The target is the outer membrane lipoprotein omp10 from Aureimonas, or possibly one domain of it. Its site is a surface of strands and adjoining loops, mixing hydrophobic, polar and charged side chains.

Target sequence: MRPALVLASLVGAASALSGCQLEPQRQIALAPPQAVIEGQWNSVGGPVAYISSFSAGRFTSKTADGARVLADGSYTKTSPTQVAIIFTSTTRNTRESVNCNLMSAERLACVNSAGARFELARRAGV

The starting binder, a helical miniprotein of 78 residues: QRLQQLEQQMDDLERELAELEFELMMQGRRRRRRRARRRLRRRLRRLMRRYIRYLRRYAPENSRYYRLYRRYERILRQ

Here is the predicted structure of the unmutated complex.
């Protein structure tokens, strides 16, 4: 003659505790690990831009109409946001070294080996 | 025919200006920077005189070209 103690109070309150495994941030296809430097970039701050290009390890700078090459060389991605550039300046006939950081998808901040700082802005339209 | 020649001359000026901009960007040392700046200023003055002469003759009311002229003038005041 045991009172049938209602051990049936185990109902489901515990089941509500597991509702926090939603991971809505997984919806993004896993972003490729890349510095988004490839493409074309305008010089910033001057009256007329020159165009710098990064493609398949090759770096060039040209006049906007492409008629004159100002720099030709190569680049290496040293981090997800950093690139090291070595090129020959055709106007000075010298080998030059530049390091750039991605400040945003649209802006590179660069410094050459002489400490000169400059920026590049991504060209619209690809 | 004359407009075409003006366009070609303006393309040449733009190319020379981009080249000067690139040279200026590559100068980092104080002494070398002063030298490059003097060369740039002399070339800019020559280009500005040619530019405004053509602008006055062939495009006297075009405000786009006067905005560019003012930009160069500002650079030369530094």
């Amino acid at each position: 003659m045991r009172p049938a103690l209602v051990l049936a109070s185990l109902v489901g309150a515990a089941s509500a505790l597991s509702g926090c495994q939603l991971e809505p941030q997984r919806q993004i296809a896993l972003a490729p690990p890349q510095a988004v430097i490839e493409g074309q970039w305008n010089s910033v701050g001057g009256p007329v831009a020159y165009i710098s290009s990064f493609s398949a390890g090759r770096f060039t700078s040209k006049t906007a109409d492409g008629a004159r090459v100002l720099a030709d060389g190569s680049y290496t991605k040293t981090s997800p946001t950093q690139v090291a550039i070595i090129f020959t300046s055709t106007t000075r006939n010298t080998r030059e070294s530049v390091n750039c950081n991605l400040m945003s998808a649209e802006r590179l901040a660069c410094v050459n080996s002489a400490g000169a700082r400059f920026e590049l802005a991504r060209r619209a339209g690809v | 025919q004359r407009l075409q020649q003006l366009e070609q001359q303006m393309d040449d000026l733009e190319r020379e200006l981009a080249e000067l901009e690139f040279e200026l960007m590559m100068q980092g040392r104080r002494r070398r920077r002063r030298r490059a700046r003097r060369r740039l200023r002399r070339r800019l003055r020559r280009l500005m005189r040619r530019y405004i002469r053509y602008l006055r003759r062939y495009a006297p009311e075009n405000s786009r070209y006067y905005r560019l002229y003012r930009r160069y003038e500002r650079i030369l005041r530094q």

All structures and binding outcomes here are computed predictions, and none comes from an assay. Each mutant is built on the current lead, the best design so far. Mutated residues belong to the binder, and the residues they touch belong to the target.

## Mutant 1

Problem: This mutant has arginine in place of Ala18, aspartate in place of Glu19, alanine in place of Phe22 and asparagine in place of Gln27. Glu19 forms a salt bridge with target Arg68, and Phe22 rests against Tyr50, Leu70 and Phe87; the others make only glancing contact. How is binding affected?

Solution: Negatively, by prediction, and no reliable pose emerges. Losing the aromatic ring and shortening the acid are both plausible causes.

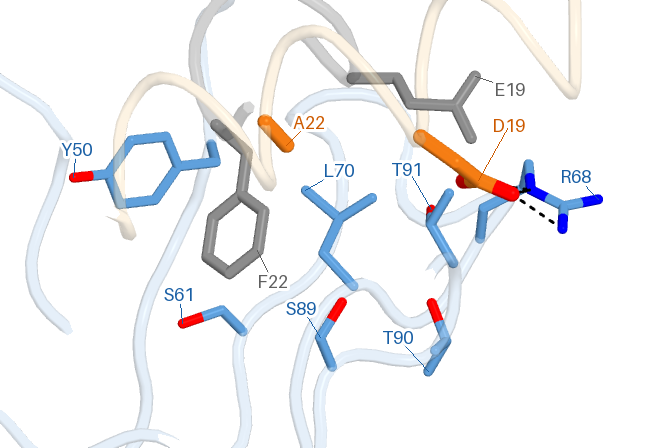
Alanine at 22 and aspartate at 19 near Tyr50, Arg68 and Leu70, with old side chains gray, new ones orange and target residues blue. Throughout, dashed lines are the polar contacts of just the one model drawn; some don't hold up in repeat predictions, and the text doesn't count them.

## Mutant 2

Problem: Put isoleucine in place of Leu17, glutamine in place of Glu19, threonine in place of Glu23 and tyrosine in place of Arg71. The originals touch target Val48, Arg68, Thr91 and, faintly, Pro47, respectively. Predict the effect on complex formation.

Solution: It is predicted to be disfavoured, with the binder's placement uncertain. Neutral glutamine cannot keep the salt bridge to Arg68, which may contribute.

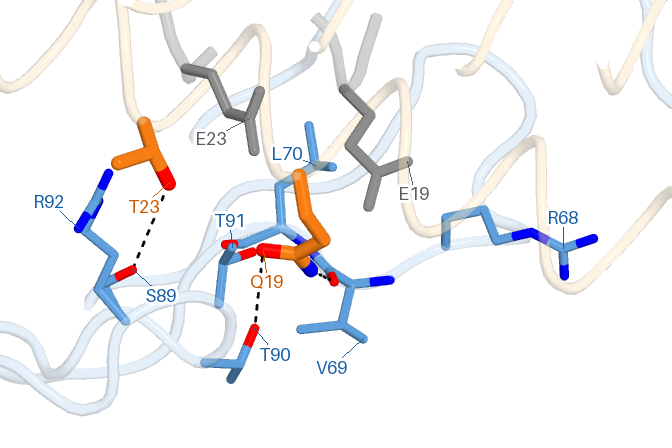
Glutamine at 19 and threonine at 23 near target Arg68, Leu70 and Thr91.

## Mutant 3

Problem: Met26 lies against target Phe87 and Phe118, with a backbone hydrogen bond to Asn112. Does leucine in place of Met26 impair binding?

Solution: No, predicted binding improves, and this becomes the current lead. Leucine meets Phe87 and Glu96, while the Phe118 and Asn112 contacts drop away and binder Met25 leaves Tyr50. A compact, less flexible hydrophobic side chain may settle more easily here.

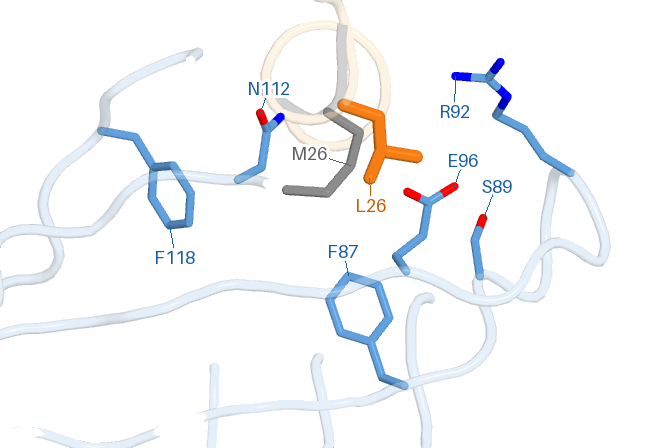
Leucine at 26 with target Phe87, Glu96, Asn112 and Phe118.

## Mutant 4

Problem: Take valine in place of Arg15, phenylalanine in place of Ala18 and tryptophan in place of Glu19. Arg15 pairs with target Asp65, Ala18 sits against Tyr50 and Thr63, and Glu19 pairs with Arg68. Tighter, looser or the same?

Solution: Much looser, in the prediction, with no dependable pose. Both salt-bridging side chains give way to hydrophobic ones, probably a poor match for this charged loop.

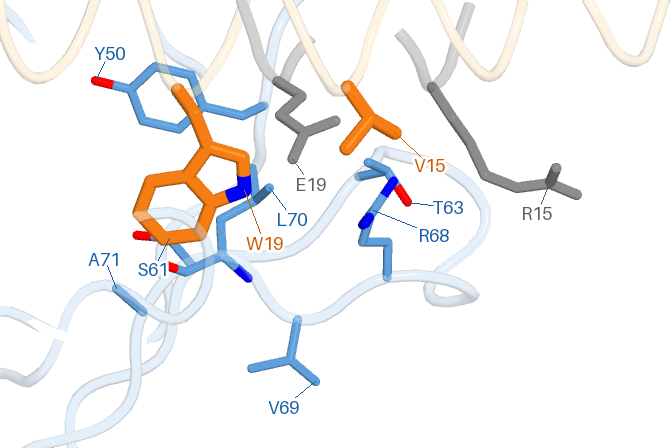
Tryptophan at 19 and valine at 15, overlaid on the lead's pose near target Thr63, Arg68 and Leu70.

## Mutant 5

Problem: Consider methionine in place of Ala18, tyrosine in place of Glu21, phenylalanine in place of Tyr72 and arginine in place of Ile75. The first two originals touch target Tyr50, and the last two Pro47. What is this likely to do to binding?

Solution: Likely diminish it greatly, and the complex cannot be modelled with confidence. Added bulk near Tyr50 is one possible cause.

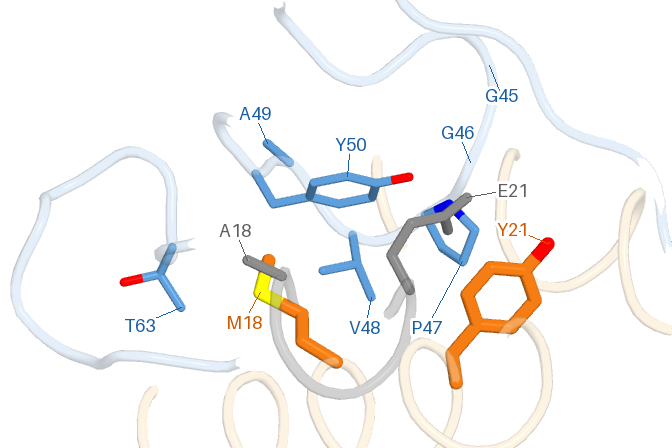
Tyrosine at 21 and methionine at 18 near target Pro47, Val48 and Tyr50.

## Mutant 6

Problem: Arg15 touches target Thr63 and Ala67 besides pairing with Asp65. A colleague thinks tyrosine in place of Arg15 weakens binding. Is that so?

Solution: Yes, predicted binding is far poorer, and the pose is unresolved. In this lead, tyrosine apparently cannot make up for the lost charge pair.

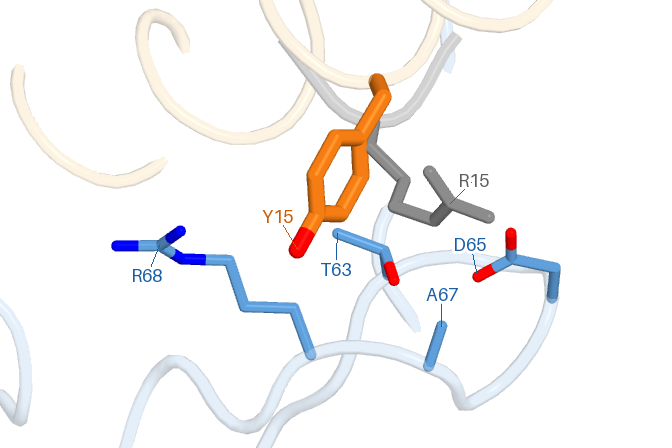
Tyrosine at 15 near target Thr63, Asp65, Ala67 and Arg68.

## Mutant 7

Problem: Try tryptophan in place of Ala18, histidine in place of Phe22, methionine in place of Leu44 and leucine in place of Ile75. Ala18 and Phe22 share target Tyr50, while Leu44 and Ile75 touch Pro47. How is binding affected?

Solution: Very negatively, by prediction, leaving no trustworthy pose. Tryptophan may crowd the interface, and histidine may be too polar for the patch around Leu70.

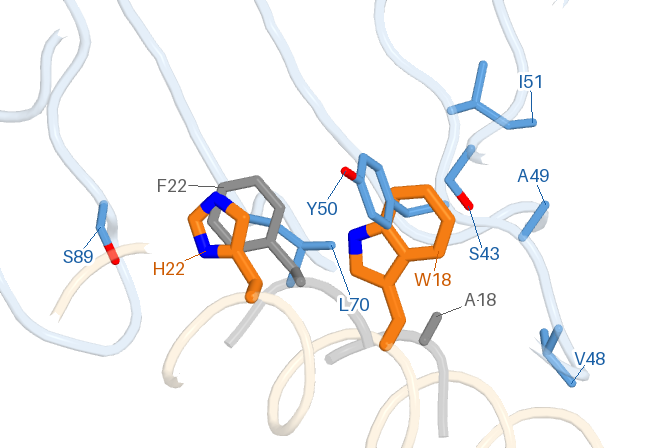
Histidine at 22 and tryptophan at 18, overlaid on the lead's pose near target Val48, Tyr50 and Leu70.

## Mutant 8

Problem: Phe22 contacts target Tyr50, Ser61, Leu70, Ala71 and Phe87. Predict how leucine in place of Phe22 affects complex formation.

Solution: It is predicted to be strongly disfavoured, with no settled placement. This lone mutation suggests that hydrophobicity is not enough: the patch seems to need a broad, flat ring.

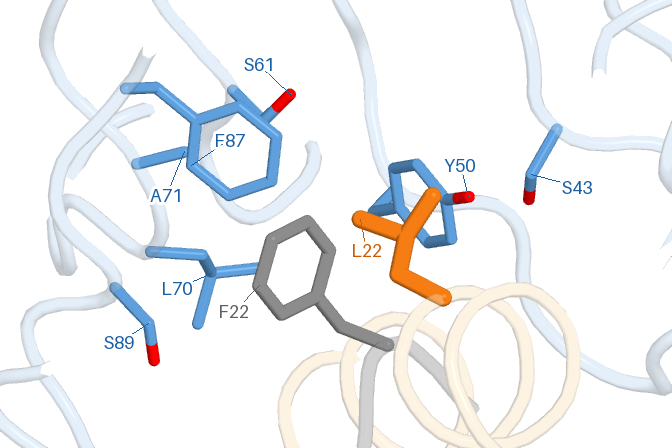
Leucine at 22, overlaid on the lead's pose near target Tyr50, Leu70 and Phe87.

## Mutant 9

Problem: Ala18 touches target Tyr50 and Thr63, Arg30 has no lasting contact, and Arg33 grazes Ala114. Do glutamine in place of Ala18, serine in place of Arg30 and phenylalanine in place of Arg33 impair binding?

Solution: Yes, severely in the prediction, and the pose is uncertain. Glutamine may not fit this lead's arrangement, but the other mutations could also be responsible.

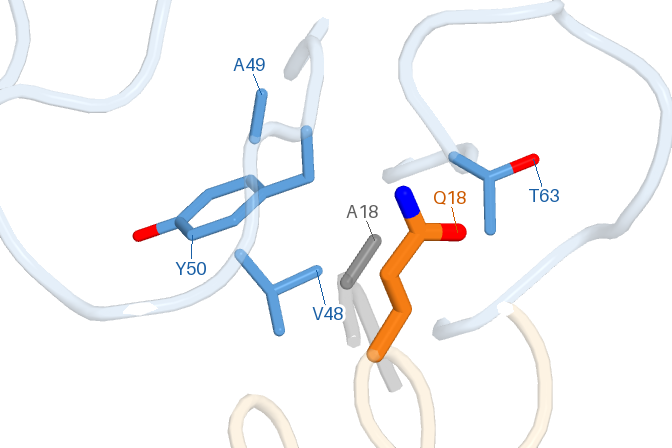
Glutamine at 18 near target Val48, Tyr50 and Thr63.

## Mutant 10

Problem: Glu21 lies against target Gly46 and Tyr50. Give a verdict on glutamine in place of Glu21: tighter, looser or the same?

Solution: About the same, as computed, so the lead stands. Glutamine touches Gly46, Pro47 and Val48 and hydrogen-bonds to the Val48 backbone. Losing its Tyr50 contact, and that of binder Tyr72 with Val48, may offset this.

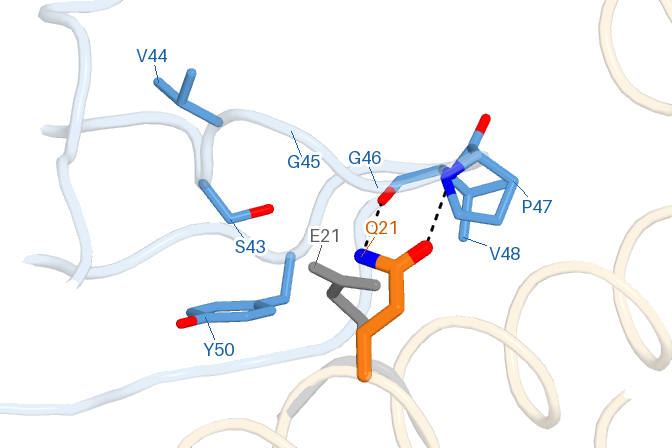
Glutamine at 21 beside target Gly46, Pro47 and Val48.

## Mutant 11

Problem: Gln27 only brushes target Arg92 and Ala116. What is arginine in place of Gln27 likely to do to binding?

Solution: Likely nothing, and it is not kept. The arginine lies against Arg92, where added contact and charge repulsion may cancel.

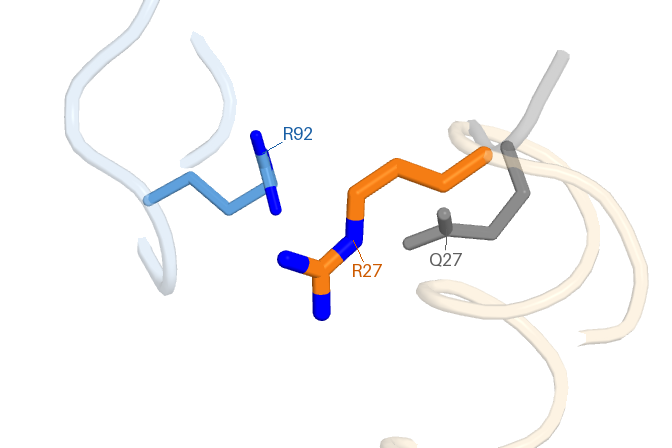
Arginine at 27 beside target Arg92.

## Mutant 12

Problem: Combine glutamate in place of Asp12, tyrosine in place of Arg15 and glutamine in place of Ala18. Asp12 has no stable contact, Arg15 pairs with target Asp65, and Ala18 touches Tyr50 and Thr63. Is a colleague right to expect poorer binding?

Solution: No, it is predicted to bind more strongly and becomes the current lead. Glu12 forms a salt bridge with Arg68, Tyr15 hydrogen-bonds to Asp65 and lies along Ala67 and Arg68, and Gln18 meets Val48 and Thr63.

The pose shifts: binder Phe22 trades Phe87 for Val48, Glu23 gains a hydrogen bond to Ser89, and Leu17 leaves Val48. Tyr15 and Gln18 each appeared in an unfavourable mutant earlier, so the gain seems to depend on the combination.

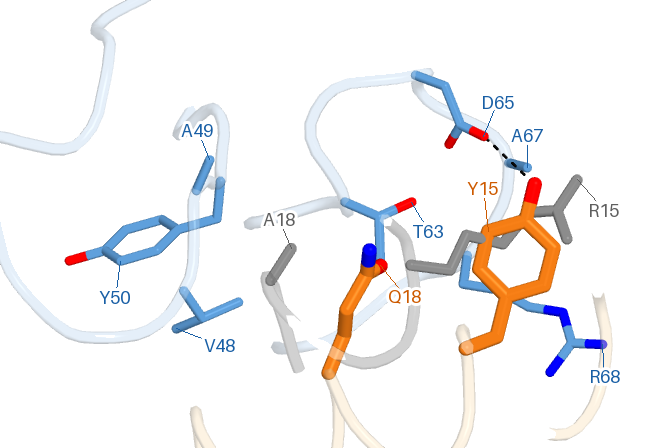
Tyrosine at 15 and glutamine at 18 with target Val48, Thr63, Asp65 and Arg68.

## Mutant 13

Problem: Now put aspartate in place of Glu12, phenylalanine in place of Leu20 and phenylalanine in place of Met25. Glu12 pairs with target Arg68, Leu20 skims Thr91, and Met25 touches Tyr50. How is binding affected?

Solution: Very negatively, by prediction, with no convincing pose. Aspartate may be too short to reach Arg68, or the new rings may crowd the interface.

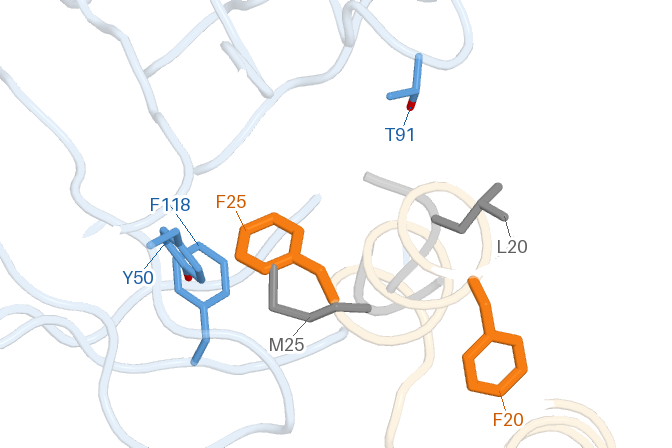
Phenylalanines at 20 and 25 near target Tyr50, Thr91 and Phe118.

## Mutant 14

Problem: Leu26 touches target Phe87 and Glu96, and in this lead its backbone hydrogen-bonds to Asn112. Predict how phenylalanine in place of Leu26 affects complex formation.

Solution: It is predicted to be strongly disfavoured. The ring reaches Tyr50, Phe59, Phe87, Val98 and Phe118, but the binder shifts: Phe22 loses Val48, and Glu23 loses Ser89 and Thr91. Accommodating the ring apparently costs more than its contacts return.

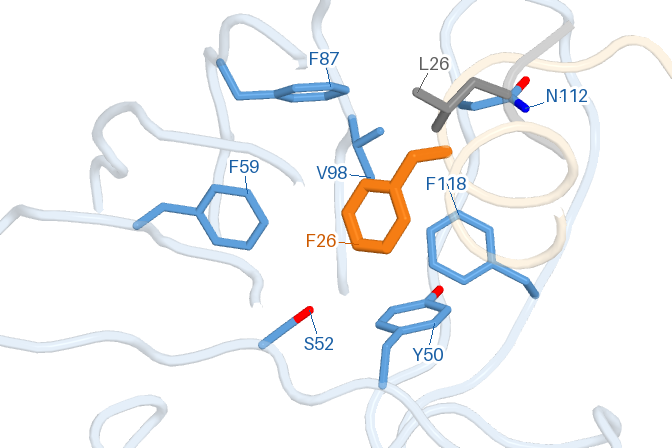
Phenylalanine at 26 among target Tyr50, Phe59, Phe87, Val98 and Phe118.

## Mutant 15

Problem: This mutant has alanine in place of Leu6, glutamine in place of Glu21, leucine in place of Tyr51 and lysine in place of Ile75. Only Glu21 steadily touches the target, at Pro47 and Val48. Is binding impaired?

Solution: No, predicted binding improves, making this the current lead. Gln21 keeps those contacts and hydrogen-bonds to the Pro47 backbone, plausibly because an amide can donate to a carbonyl. The other positions stay off the target. Still, glutamine alone made little difference in an earlier lead, so it cannot take sole credit.

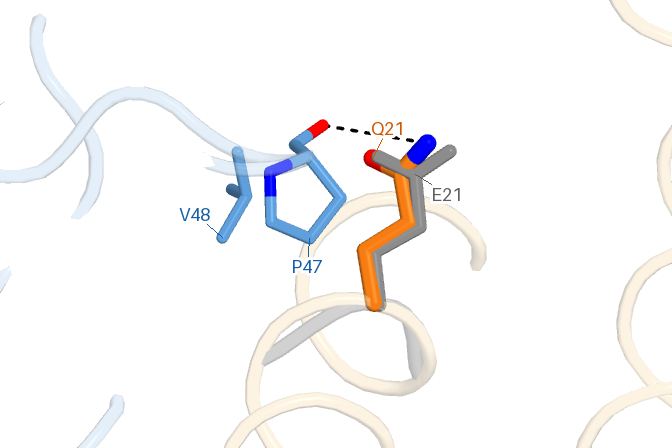
Glutamine at 21 with target Pro47 and Val48.

## Mutant 16

Problem: Take arginine in place of Glu19, histidine in place of Leu20, alanine in place of Phe22 and serine in place of Gly28. Glu19 pairs with target Arg68, Phe22 covers the patch around Tyr50 and Leu70, and the others have marginal contacts. Tighter, looser or the same?

Solution: Far looser, as modelled, and no credible pose remains. Arginine would repel Arg68, and alanine would leave the patch unfilled; either could suffice.

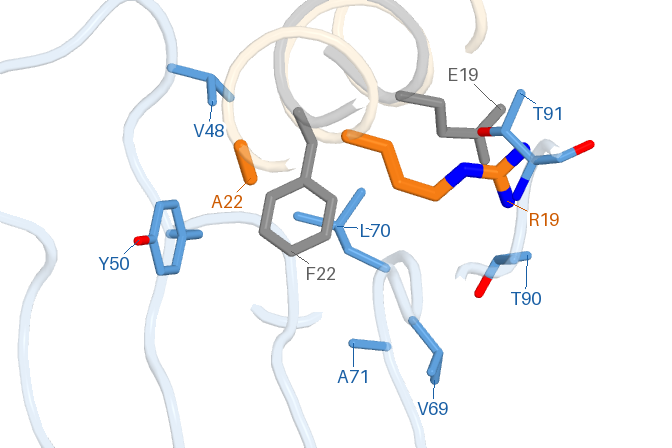
Alanine at 22 and arginine at 19, overlaid on the lead's pose near target Val48, Tyr50 and Leu70.

## Mutant 17

Problem: Gln27 grazes target Arg92 and Ala114. What is leucine in place of Gln27 likely to do to binding?

Solution: Likely nothing, so the lead stays. Leucine is just as peripheral. Binder Glu23 loses its salt bridge to Arg92 but also escapes the like charge of Glu96, perhaps an even trade.

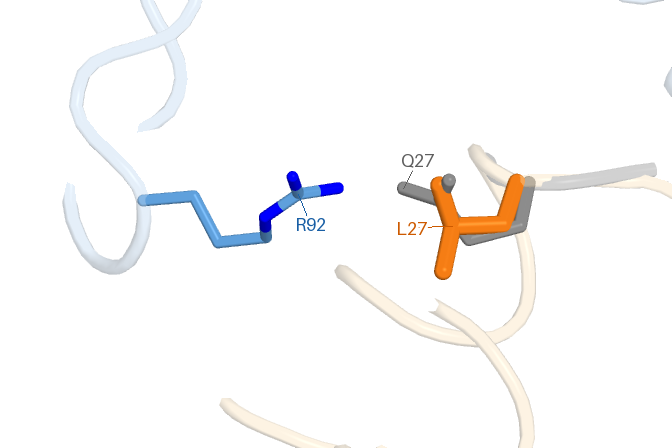
Leucine at 27 near target Arg92.

## Mutant 18

Problem: Gln1 has no regular contact with the target. A colleague suspects that serine in place of Gln1 weakens binding. Do you agree?

Solution: No, predicted binding is comparable, and the lead is unchanged. Serine also stays clear of the target.

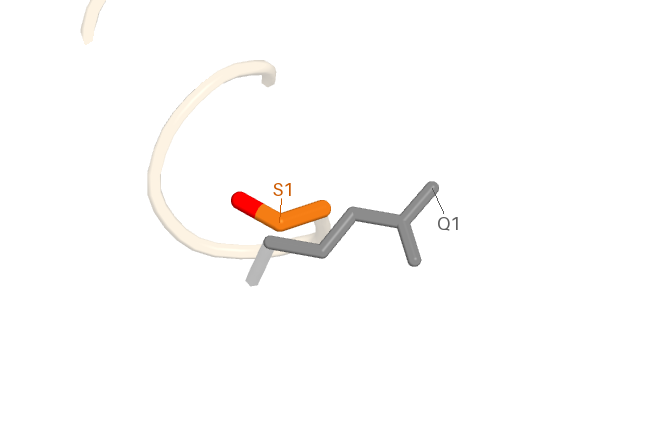
Serine at 1, with no target residue close enough to draw.

## Mutant 19

Problem: Gln9, in the first helix, makes no sustained target contact. How does glutamate in place of Gln9 affect binding?

Solution: It doesn't, really, by prediction, and it is not kept. The new charge finds no target partner.

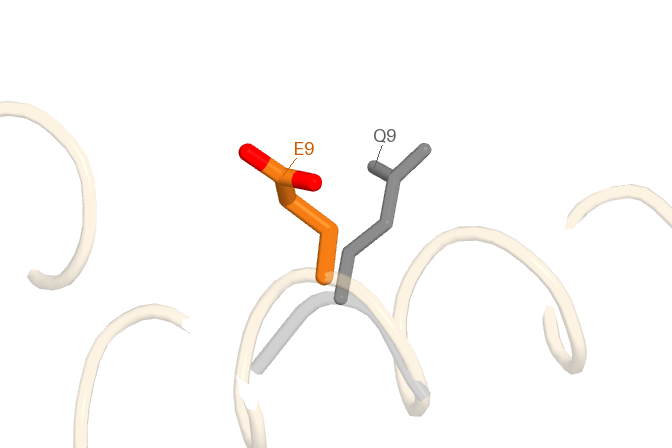
Glutamate at 9, with no target residue close enough to draw.

## What the target wants

The best design is mutant 15, which carries forward the mutations of mutants 3 and 12. It is predicted to bind far better than the start, with a confidently modelled interface.

Final sequence: QRLQQAEQQMDELEYELQELQFELMLQGRRRRRRRARRRLRRRLRRLMRRLIRYLRRYAPENSRYYRLYRRYERKLRQ

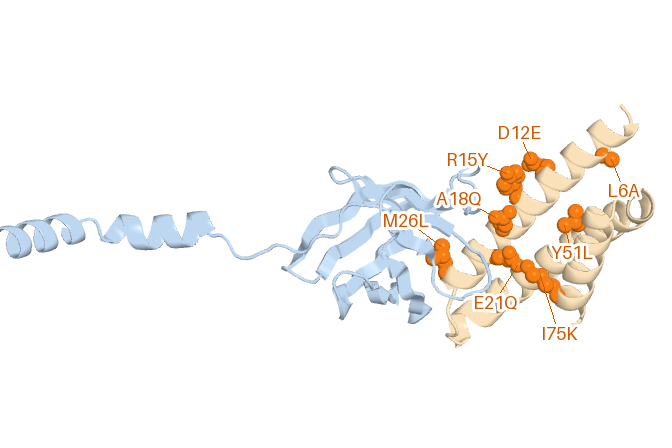
The final complex, with the target pale blue, the binder pale orange and side chains that differ from the start as orange spheres.

The predictions favour an interface carried by the binder's first helix. Its clearest hydrophobic needs are phenylalanine at 22, over target Val48, Tyr50 and Leu70, and leucine at 26, against Phe87. Binder Met25 adds contact with Pro47 and Tyr50.

Around that core, they favour glutamates at 12 and 19 for target Arg68, and Glu23 for Ser89 and Arg92. Tyr15, facing Asp65, and Gln18, facing Val48 and Thr63, are favoured as a set with Glu12. Glutamine at 21 suits the Pro47 backbone, while positions 1, 9 and 27 tolerate the changes tried.

The predictions argue against shrinking the side chain at 22, placing an aromatic ring at 26, or installing Tyr15 alone. Changing Glu19 or putting a large hydrophobic residue at 18 also looks unfavourable, though these were tried only alongside other mutations.